Picture the surface that this binder covers: part of a helix, stretches of strand and the loops between them, with greasy side chains sitting close to acidic ones. It belongs to the target, a DUF4258 domain-containing protein from Hydrogenophilales. The binder is a nanobody, a single antibody domain that reaches out mainly with three loops, CDR1, CDR2 and CDR3, held on a framework. Every structure and binding effect discussed here is a computed estimate, and only experiments could confirm it.

The target's sequence: MIGRDMAKSSKKQIEQQIRERALNTANILLTDHARKRMRERRITLAVVYDVLRKGILVREPEPGLRHEALECRMERYVEGRDIAVVVAFEMDTTGLPVITVMDI

The starting binder's sequence: QVQLQESGGGLVQAGGSLRLSCAASGRTSGLSQMAWFRQTPGKEREFVAAISMGSGNTLYADSVKGRLTISRGNAKNTVSLQMNVLKPDDTAVYYCAAIVRRDPDLLIYWGQGTQVTVSS

Co-folded model of the target and the binder:
């Protein structure tokens, strides 16, 4: 594609932005719910970082059950598990609030 | 509290165009993004497009790329959705959404929806 196109598919653009933001751990903001889910599922911060940095965004952004903004689910096979990390995505910020984590 | 009012829905023939508008009012401090979702009976709401109210950067679902355009309106806290080359599959209730930062939370507020019907 020549140049920038504001109308292009956003899944690849969002995926790339999440990966880039996740390189700085200060951008990864764990909600209380996410921390609880990490304990319940025994998912470590190292795994969360790996999923956000190297995972894929398969689904379009969704409204979350907790009425979070645009929720984006990053997915990756890590340490014998298929893991998803859901973040609230915002275009003009570097923050990545982690909404929940799960085995898929 | 944020209130959203959609307008511009209606009936249009396939191949036609329609322009939706949405205005956010109330406690809009922290309004960061506005978006459109759509819903057909029996299915969950589907993302259509979003725009940053600060930068104007946009996001689009693959299914609407190239046909639908989200933009900020002339009035404060408004967005529009230009819908071109409409197909019967675009028939849905279209919901405006406002994403408002209330640190540490991001909250989403919804409009009541406007019906778009595309006849063949």
């Amino acid at each position: 594609m020549i140049g920038r196109d504001m109308a292009k598919s956003s899944k690849k653009q969002i995926e790339q932005q999440i990966r880039e933001r996740a390189l700085n751990t200060a951008n990864i903001l764990l909600t209380d719910h996410a921390r609880k889910r990490m304990r319940e599922r025994r998912i470590t911060l190292a795994v969360v970082y790996d999923v956000l940095r190297k995972g894929i965004l398969v689904r379009e952004p969704e409204p979350g059950l907790r009425h979070e903004a645009l929720e984006c689910r990053m997915e990756r096979y890590v340490e014998g598990r298929d893991i998803a990390v859901v973040v609230a995505f915002e275009m003009d910020t570097t923050g990545l609030p982690v909404i929940t984590v799960m085995d898929i | 509290q944020v209130q959203l009012q959609e307008s511009g829905g209606g009936l249009v023939q396939a191949g036609g165009s329609l322009r939706l508008s949405c205005a956010a009012s109330g406690r809009t401090s922290g309004l960061s993004q506005m978006a459109w979702f759509r819903q057909t009976p029996g299915k969950e709401r589907e993302f259509v497009a979003a725009i940053s109210m600060g930068s104007g950067n946009t996001l689009y679902a693959d299914s609407v790329k190239g046909r639908l355009t989200i933009s900020r309106g002339n009035a404060k806290n408004t967005v529009s959705l230009q819908m071109n080359v409409l197909k019967p599959d675009d028939t849905a209730v279209y919901y405006c959404a406002a994403i408002v930062r209330r640190d540490p939370d991001l909250l989403i507020y919804w409009g009541q929806g406007t019906q778009v019907t595309v006849s063949s």

Numbers simply count along each chain. In the starting model, the binder's CDR1 and CDR2 lie near target residues Glu90, Met91 and Asp92, while CDR3 lies near His67, Ala69 and Glu90. Framework residues Phe37 and Phe47 pack on the target's Leu70, and the binder's Asp62 forms a salt bridge with the target's Lys11. This design is our first reference. Each trial alters the current reference, which changes only when a trial beats it.

Begin in CDR3, where the binder's Asp105 has no steady contact with the target. Would you expect p.Asp105Leu to help this binder engage it?

Prediction: no, engagement seems unaffected, and the reference stays. The new Leu105 only grazes the target's Glu68. Trading a charge for a greasy side chain probably matters little where so little is touched.

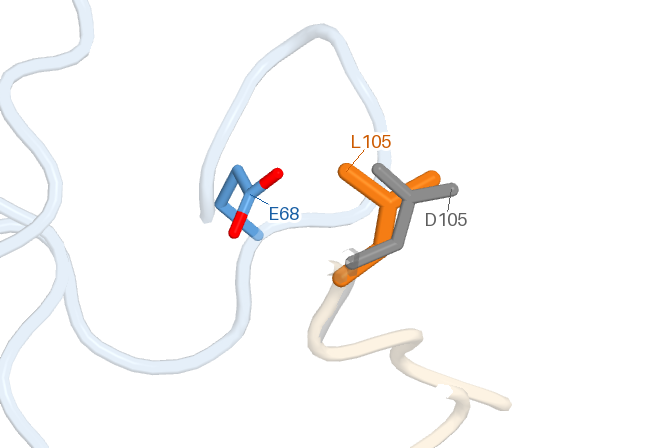
Close-up of p.Asp105Leu, old side chain gray and new one orange, with the target's Glu68 in blue. Dashes in these pictures mark polar contacts in a single prediction; the text follows the consensus of the predictions, so the two can differ.

Now three replacements at once: p.Ser32Thr in CDR1, with p.Gly56Asn and p.Leu59Phe in CDR2. Ser32 hydrogen-bonds to the target's Glu90, Gly56 has no steady contact, and Leu59 packs on Ser10, Ile14 and Met91. If I introduce all three, does binding go down?

Prediction: yes, it drops a long way, and the reference stays. The model finds no dependable way to dock this variant, so its new contacts can't be read. The larger Phe59 may fit poorly where Leu59 was packed, but the trial can't separate the three.

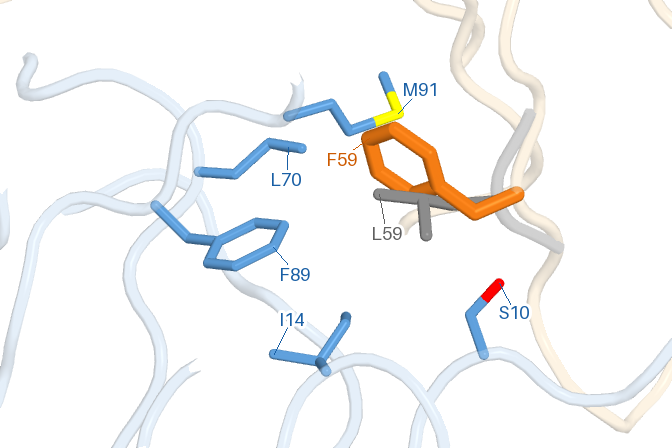
Close-up of p.Leu59Phe, laid onto the earlier design's pose, near the target's Ser10, Ile14, Leu70, Phe89 and Met91.

The binder's Ile108, in CDR3, packs on the target's His67, and the two residues also share a hydrogen bond between their backbones. Could you tell me whether p.Ile108Glu tends to improve or spoil binding?

Prediction: it seems to do neither, so the reference stays. Yet the modelled binder shifts. Glu108 now packs on the target's Met1 and Ile2, and its side chain hydrogen-bonds to the backbone of Ile2. Phe37 and Phe47 gain contacts with the target's Asp5, while Ser32 and Gln33 lose theirs with Glu90 and Met91. The gains and losses perhaps offset each other.

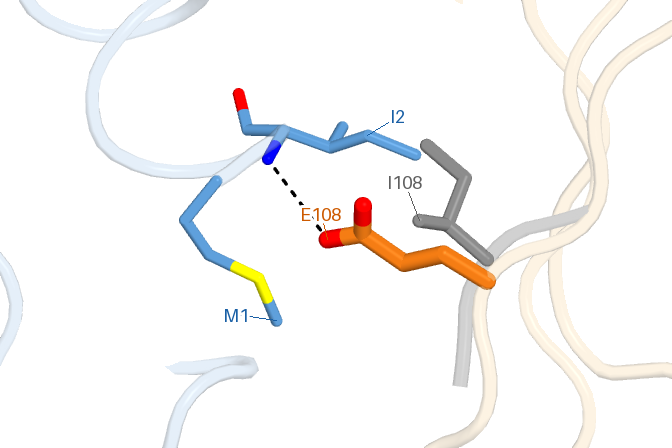
Close-up of p.Ile108Glu, the old binder laid onto the new pose, with the target's Met1 and Ile2.

Next come p.Gln33Met in CDR1, p.Ser55His in CDR2 and p.Ile99Arg in CDR3. Gln33 packs on the target's Glu90 and Met91, and its side chain hydrogen-bonds to Met91's backbone. Ser55 hydrogen-bonds to Asp92, and Ile99 packs on Ala69. Frankly, is this trio bad news for binding?

Prediction: yes, binding suffers severely, and the reference stays. No trustworthy docked arrangement emerges. One plausible strain is the long, charged Arg99 replacing a greasy residue beside small Ala69, though any of the three could be responsible.

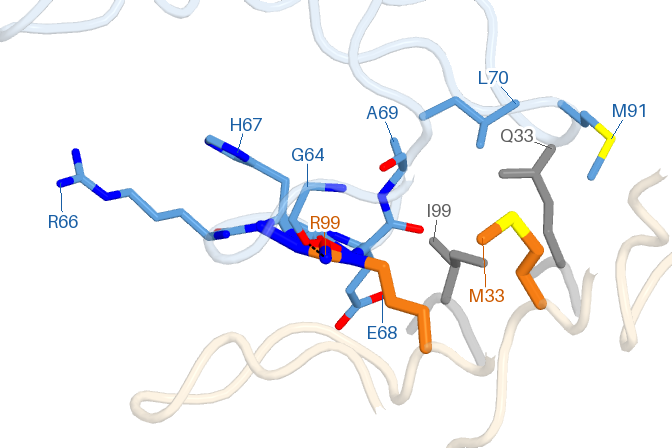
Close-up of p.Ile99Arg and p.Gln33Met, with the target's Gly64, Arg66, His67, Glu68, Ala69, Leu70 and Met91.

Return to Ile108, with its packing and backbone hydrogen bond at the target's His67. Weaker or stronger: the binder with p.Ile108Met?

Prediction: stronger, and this becomes the new reference. Met108 packs on the target's Ala69 instead, and the listed contacts with His67 disappear. Methionine's long, flexible, greasy side chain may suit this patch better.

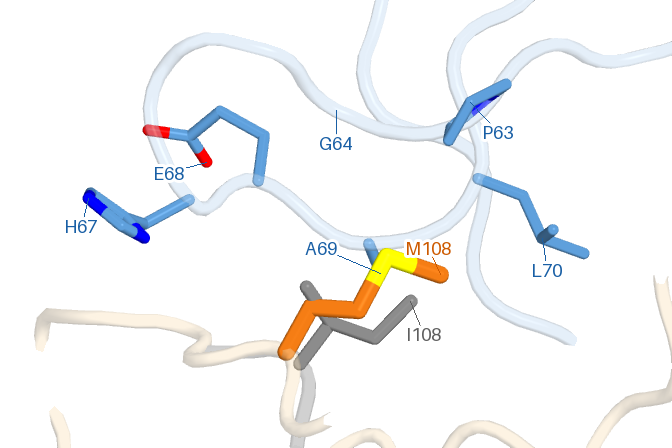
Close-up of p.Ile108Met, with the target's Pro63, Gly64, His67, Glu68, Ala69 and Leu70.

Keep Met108 and make three replacements elsewhere in CDR3: p.Ile99Glu, p.Leu106Ile and p.Leu107Ile. In this reference Ile99 has no steady contact, Leu106 packs on the target's Glu90, and Leu107 lightly brushes His67. Do they make this a weaker binder of the target?

Prediction: yes, a much weaker one, so the reference stays. The model can't place the variant with any assurance. Glu99 adds negative charge to a loop that lies near the target's Glu68 and Glu90, a possible source of repulsion, but the effects remain entangled.

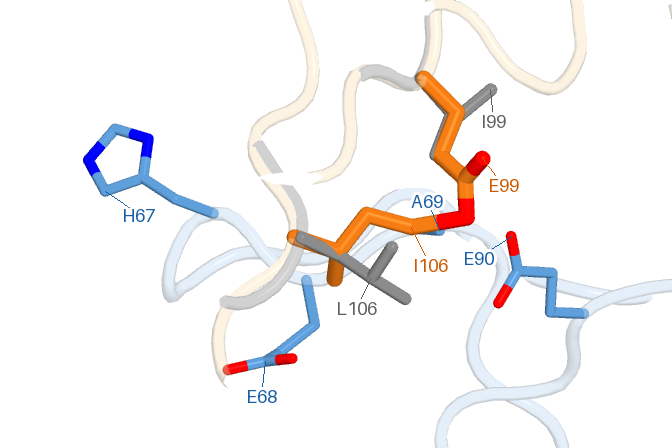
Close-up of p.Leu106Ile and p.Ile99Glu, laid onto the earlier design's pose, with the target's His67, Glu68, Ala69 and Glu90.

Leu106 comes up again, now alongside two CDR2 positions: p.Gly54Arg, p.Ser55Thr and p.Leu106Ile. Gly54 has no steady contact, Ser55 hydrogen-bonds to the target's Asp92, and Leu106 packs on Glu90. Would you expect the set to help engagement?

Prediction: no, it should hinder it, and the reference stays. Arg54 only grazes Asp92, despite the opposite charge. Thr55 keeps the hydrogen bond to Asp92 and packs on it too. Ile106 has only light contacts with His67, Glu68, Ala69 and Glu90. That lost packing may contribute.

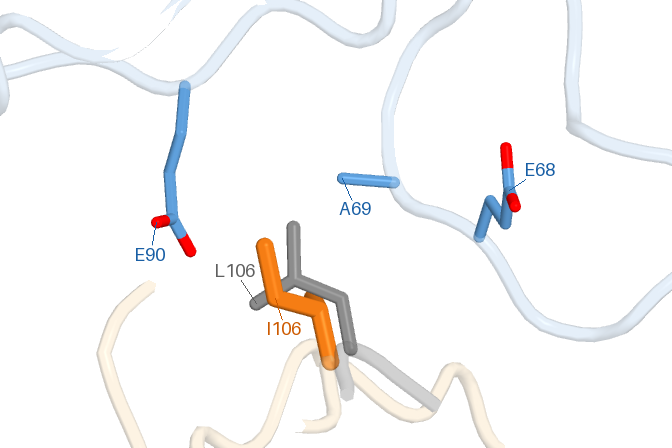
Close-up of p.Leu106Ile, with the target's Glu68, Ala69 and Glu90.

Now combine p.Gln33Met in CDR1 with p.Asp105Leu and p.Leu107Arg in CDR3. Gln33 packs on the target's Glu90 and Met91 and hydrogen-bonds to Met91's backbone. Asp105 has no steady contact, and Leu107 just reaches His67. If I introduce these, does binding go down?

Prediction: no, it goes up, and by a wide margin. All three are carried into the new reference. Met33 packs on Leu70, Glu90 and Met91 but gives up the hydrogen bond. Leu105 still has no steady contact, and Arg107 skims Glu68. Removing a negative charge and adding a positive one may suit this acidic surface, but the contacts explain little of so large a gain.

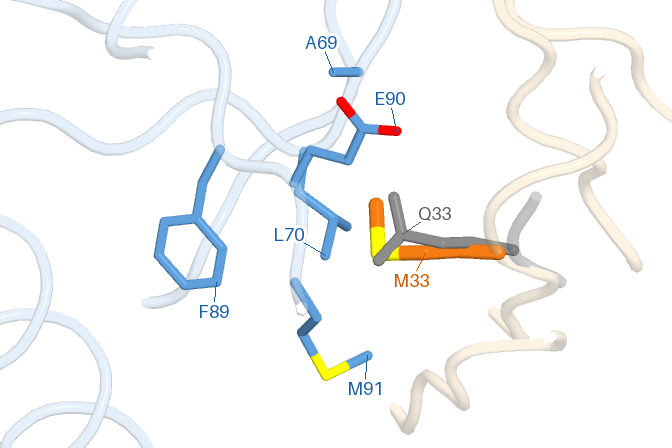
Close-up of p.Gln33Met, with the target's Ala69, Leu70, Phe89, Glu90 and Met91.

Consider p.Met33Leu in CDR1 with p.Ser52Trp and p.Leu59Met in CDR2. Met33 packs on the target's Leu70, Glu90 and Met91. Ser52 packs on Met91 and hydrogen-bonds to Asp92, and Leu59 packs on Ser10, Ile14 and Met91. Do these replacements tend to improve or spoil binding?

Prediction: they tend to spoil it, drastically, and the reference stays. The modelled complex loses any reliable arrangement. Trp52 is far bulkier than serine and may crowd this contact, though the blame can't be assigned.

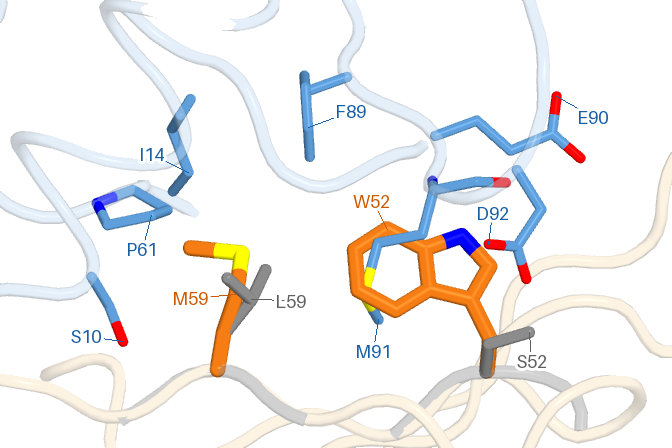
Close-up of p.Leu59Met and p.Ser52Trp, laid onto the earlier design's pose, with the target's Ser10, Ile14, Pro61, Phe89, Glu90, Met91 and Asp92.

What if the CDR2 serines shrink instead: p.Ser52Gly and p.Ser55Gly, together with p.Leu106Ile? Ser52 packs on the target's Met91 and hydrogen-bonds to Asp92, Ser55 hydrogen-bonds to Asp92, and Leu106 packs on Ala69 and Glu90. Is that bad news?

Prediction: yes, binding suffers, and the reference stays. Gly52 barely meets Met91 and Asp92, Gly55 reaches Asp92 through its backbone alone, and Ile106 keeps only Glu90. Trp110 gains a hydrogen bond to His67's backbone, but Phe47 loses Leu70. Glycine has no side chain to hydrogen-bond with, which probably costs something here.

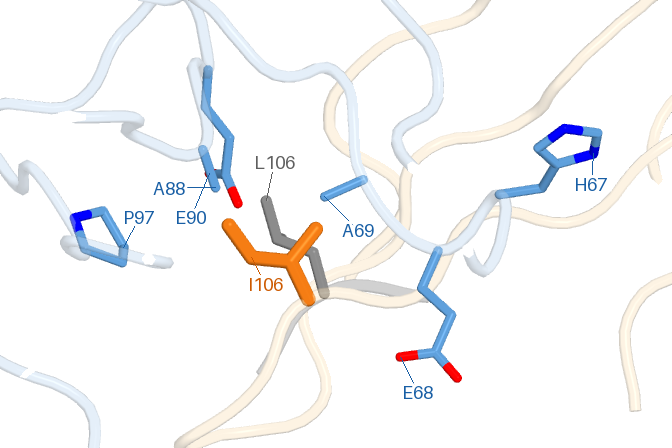
Close-up of p.Leu106Ile, with the target's His67, Glu68, Ala69, Ala88, Glu90 and Pro97.

A single replacement now, in CDR2, where Asn57 makes only slight contact with the target's Ile2 and Met91. Weaker or stronger: the binder with p.Asn57Ile?

Prediction: weaker, by a large margin, and the reference stays. The model offers no dependable pose. Asn57's slight contacts don't explain so big a loss; added bulk is one possibility.

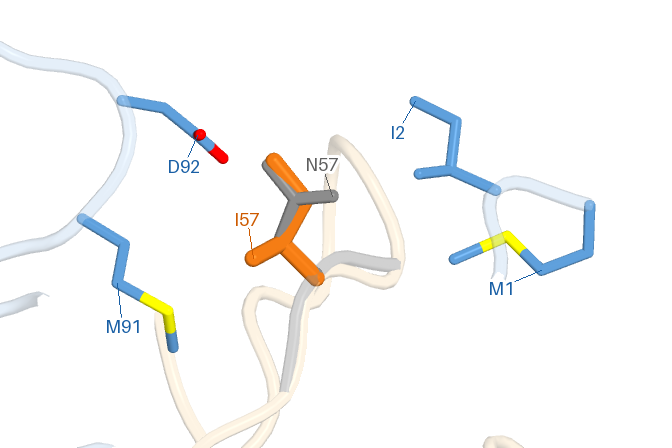
Close-up of p.Asn57Ile, laid onto the earlier design's pose, with the target's Met1, Ile2, Met91 and Asp92.

Perhaps a side chain with a polar group would fare differently at Asn57, with those same slight contacts to Ile2 and Met91. Does p.Asn57Tyr make this a weaker binder?

Prediction: yes, far weaker, and the reference stays. Again the docking is unresolved. Tyrosine, like isoleucine, is bulkier than asparagine, so crowding remains a reasonable but unproven guess.

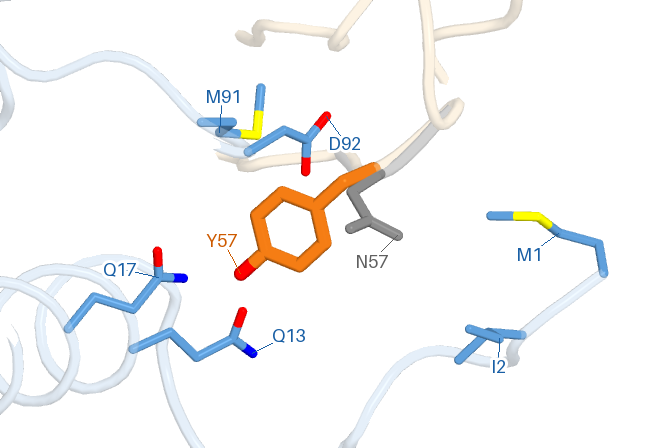
Close-up of p.Asn57Tyr, laid onto the earlier design's pose, with the target's Met1, Ile2, Gln13, Gln17, Met91 and Asp92.

Take p.Ser29Phe and p.Met33Gln in CDR1 with p.Leu106Tyr in CDR3. Ser29 has no steady contact, Met33 packs on the target's Leu70, Glu90 and Met91, and Leu106 packs on Ala69 and Glu90. Would you expect them to help engagement?

Prediction: yes, they should help, and all three join the new reference. Phe29 still has no steady contact. Gln33's side chain hydrogen-bonds to Glu90 and to the backbones of Phe89 and Met91, while packing on Glu90 and Met91. Tyr106 packs on Ala69, Ala88 and Glu90. Its larger aromatic surface may contribute, as may Gln33's polarity.

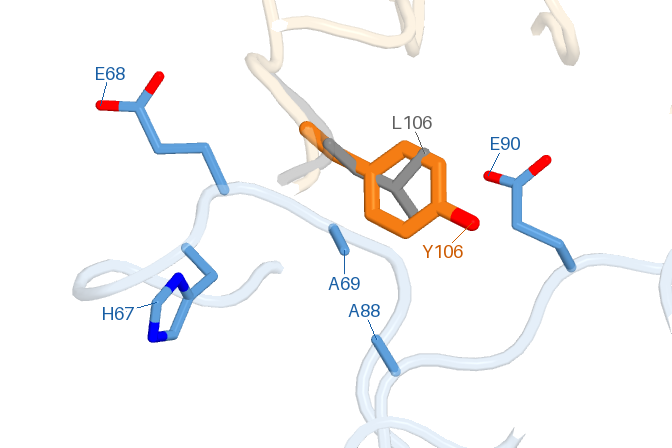
Close-up of p.Leu106Tyr, with the target's His67, Glu68, Ala69, Ala88 and Glu90.

Next, p.Ser55Thr and p.Leu59Gly in CDR2 with p.Tyr106Phe in CDR3. Ser55 hydrogen-bonds to the target's Asp92 through both backbone and side chain. Leu59 packs on Ser10, Ile14, Phe89 and Met91, and Tyr106 on Ala69, Ala88 and Glu90. With all three in place, does binding go down?

Prediction: yes, it drops steeply, and the reference stays. The variant has no settled pose. Gly59 removes a greasy side chain from a well-packed spot, a likely cost, but its share is unknown.

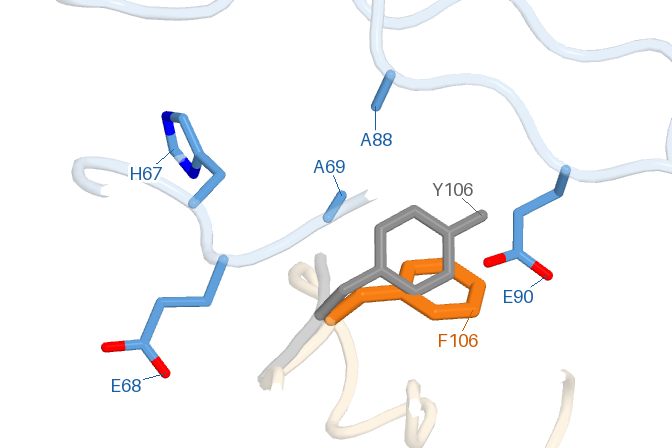
Close-up of p.Tyr106Phe, laid onto the earlier design's pose, with the target's His67, Glu68, Ala69, Ala88 and Glu90.

Now p.Gly54Ser in CDR2 with p.Ile99Val and p.Leu105Trp in CDR3. Gly54 skims the target's Asp92, Ile99 lightly meets Leu70 and Glu90, and Leu105 now packs on Pro97. Do these tend to improve or spoil binding?

Prediction: they tend to spoil it, heavily, and the reference stays. No credible placement survives. Trp105 may be too large for leucine's place against Pro97, but the trial doesn't isolate it.

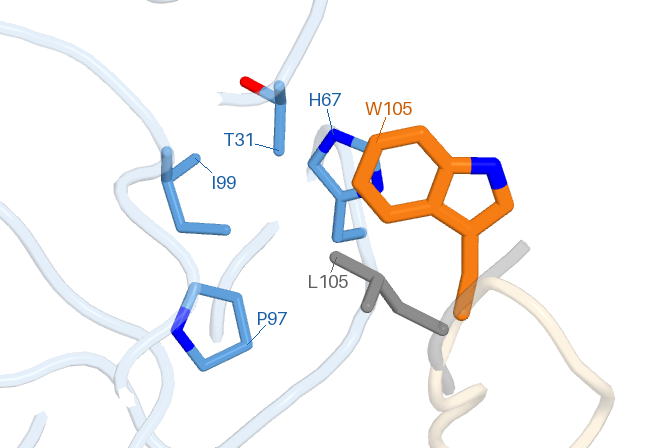
Close-up of p.Leu105Trp, laid onto the earlier design's pose, with the target's Thr31, His67, Pro97 and Ile99.

Try p.Gln33Phe, p.Asn57Ile and p.Leu105Lys. Gln33 has its hydrogen bonds and packing around the target's Phe89, Glu90 and Met91, Asn57 grazes Met91 and Asp92, and Leu105 packs on Pro97. Bad news for binding?

Prediction: yes, binding suffers greatly, and the reference stays. The docked arrangement is again uncertain. Phe33 can't make side-chain hydrogen bonds like glutamine's, but p.Asn57Ile was already harmful alone in an earlier reference, so it may account for much of this.

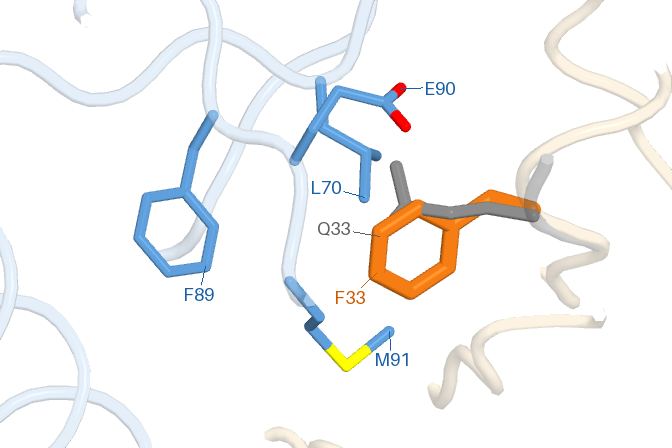
Close-up of p.Gln33Phe, laid onto the earlier design's pose, with the target's Leu70, Phe89, Glu90 and Met91.

Finally, p.Ser32Asp, p.Asn57Glu and p.Tyr106Gln. Ser32 hydrogen-bonds to the target's Glu90, Asn57 grazes Met91 and Asp92, and Tyr106 packs on Ala69, Ala88 and Glu90. Weaker or stronger?

Prediction: weaker, by a wide margin, and the reference stays. The model commits to no pose. Asp32 and Glu57 bring negative charge towards Glu90 and Asp92, so repulsion is a fair suspicion, though not an isolated one.

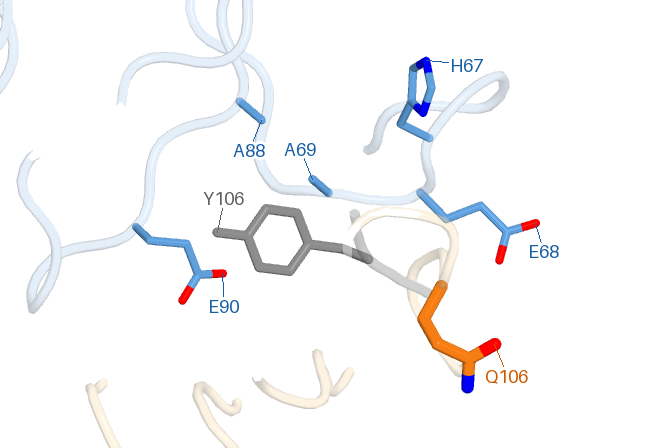
Close-up of p.Tyr106Gln, laid onto the earlier design's pose, with the target's His67, Glu68, Ala69, Ala88 and Glu90.

The last reference is therefore the overall best, predicted to bind far more strongly than the starting design. It carries p.Ser29Phe, p.Asp105Leu, p.Leu106Tyr, p.Leu107Arg and p.Ile108Met, with Gln33 back in place.

The final binder's sequence: QVQLQESGGGLVQAGGSLRLSCAASGRTFGLSQMAWFRQTPGKEREFVAAISMGSGNTLYADSVKGRLTISRGNAKNTVSLQMNVLKPDDTAVYYCAAIVRRDPLYRMYWGQGTQVTVSS

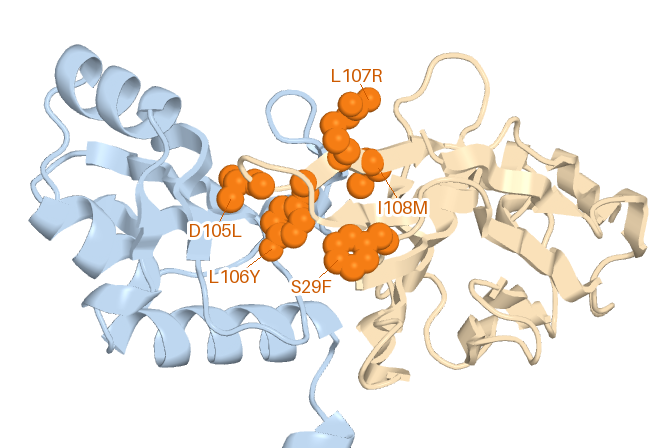
The whole final complex, target pale blue and binder pale orange, with the side chains that differ from the start as orange spheres.

What, then, does this target want from a binder? The predictions favor small, polar side chains at Ser32, Ser52 and Ser55, which hydrogen-bond to the target's Glu90 and Asp92. They favor greasy Leu59 against Ser10, Ile14, Phe89 and Met91. Every trial that altered these four positions lost ground, but always in company, so the evidence for each is indirect.

The clearest single-residue lessons are at 108, where methionine beats isoleucine and glutamate merely breaks even, and at 57, where asparagine should stay: isoleucine and tyrosine are each harmful alone. At 33, both glutamine and methionine appear in improved designs, so neither is a firm rule. At 106, tyrosine arrives with a gain and packs broadly, while isoleucine, phenylalanine and glutamine appear only in losing sets. Leu105 ends up against Pro97, though the same replacement made no difference alone at the start.

Avoid extra bulk at 57, and be wary of new negative charge facing Glu90 and Asp92. Phe37, Phe47, Asp62 and Trp110 also support the modelled interface, but no trial tests them; leaving them alone is the cautious choice.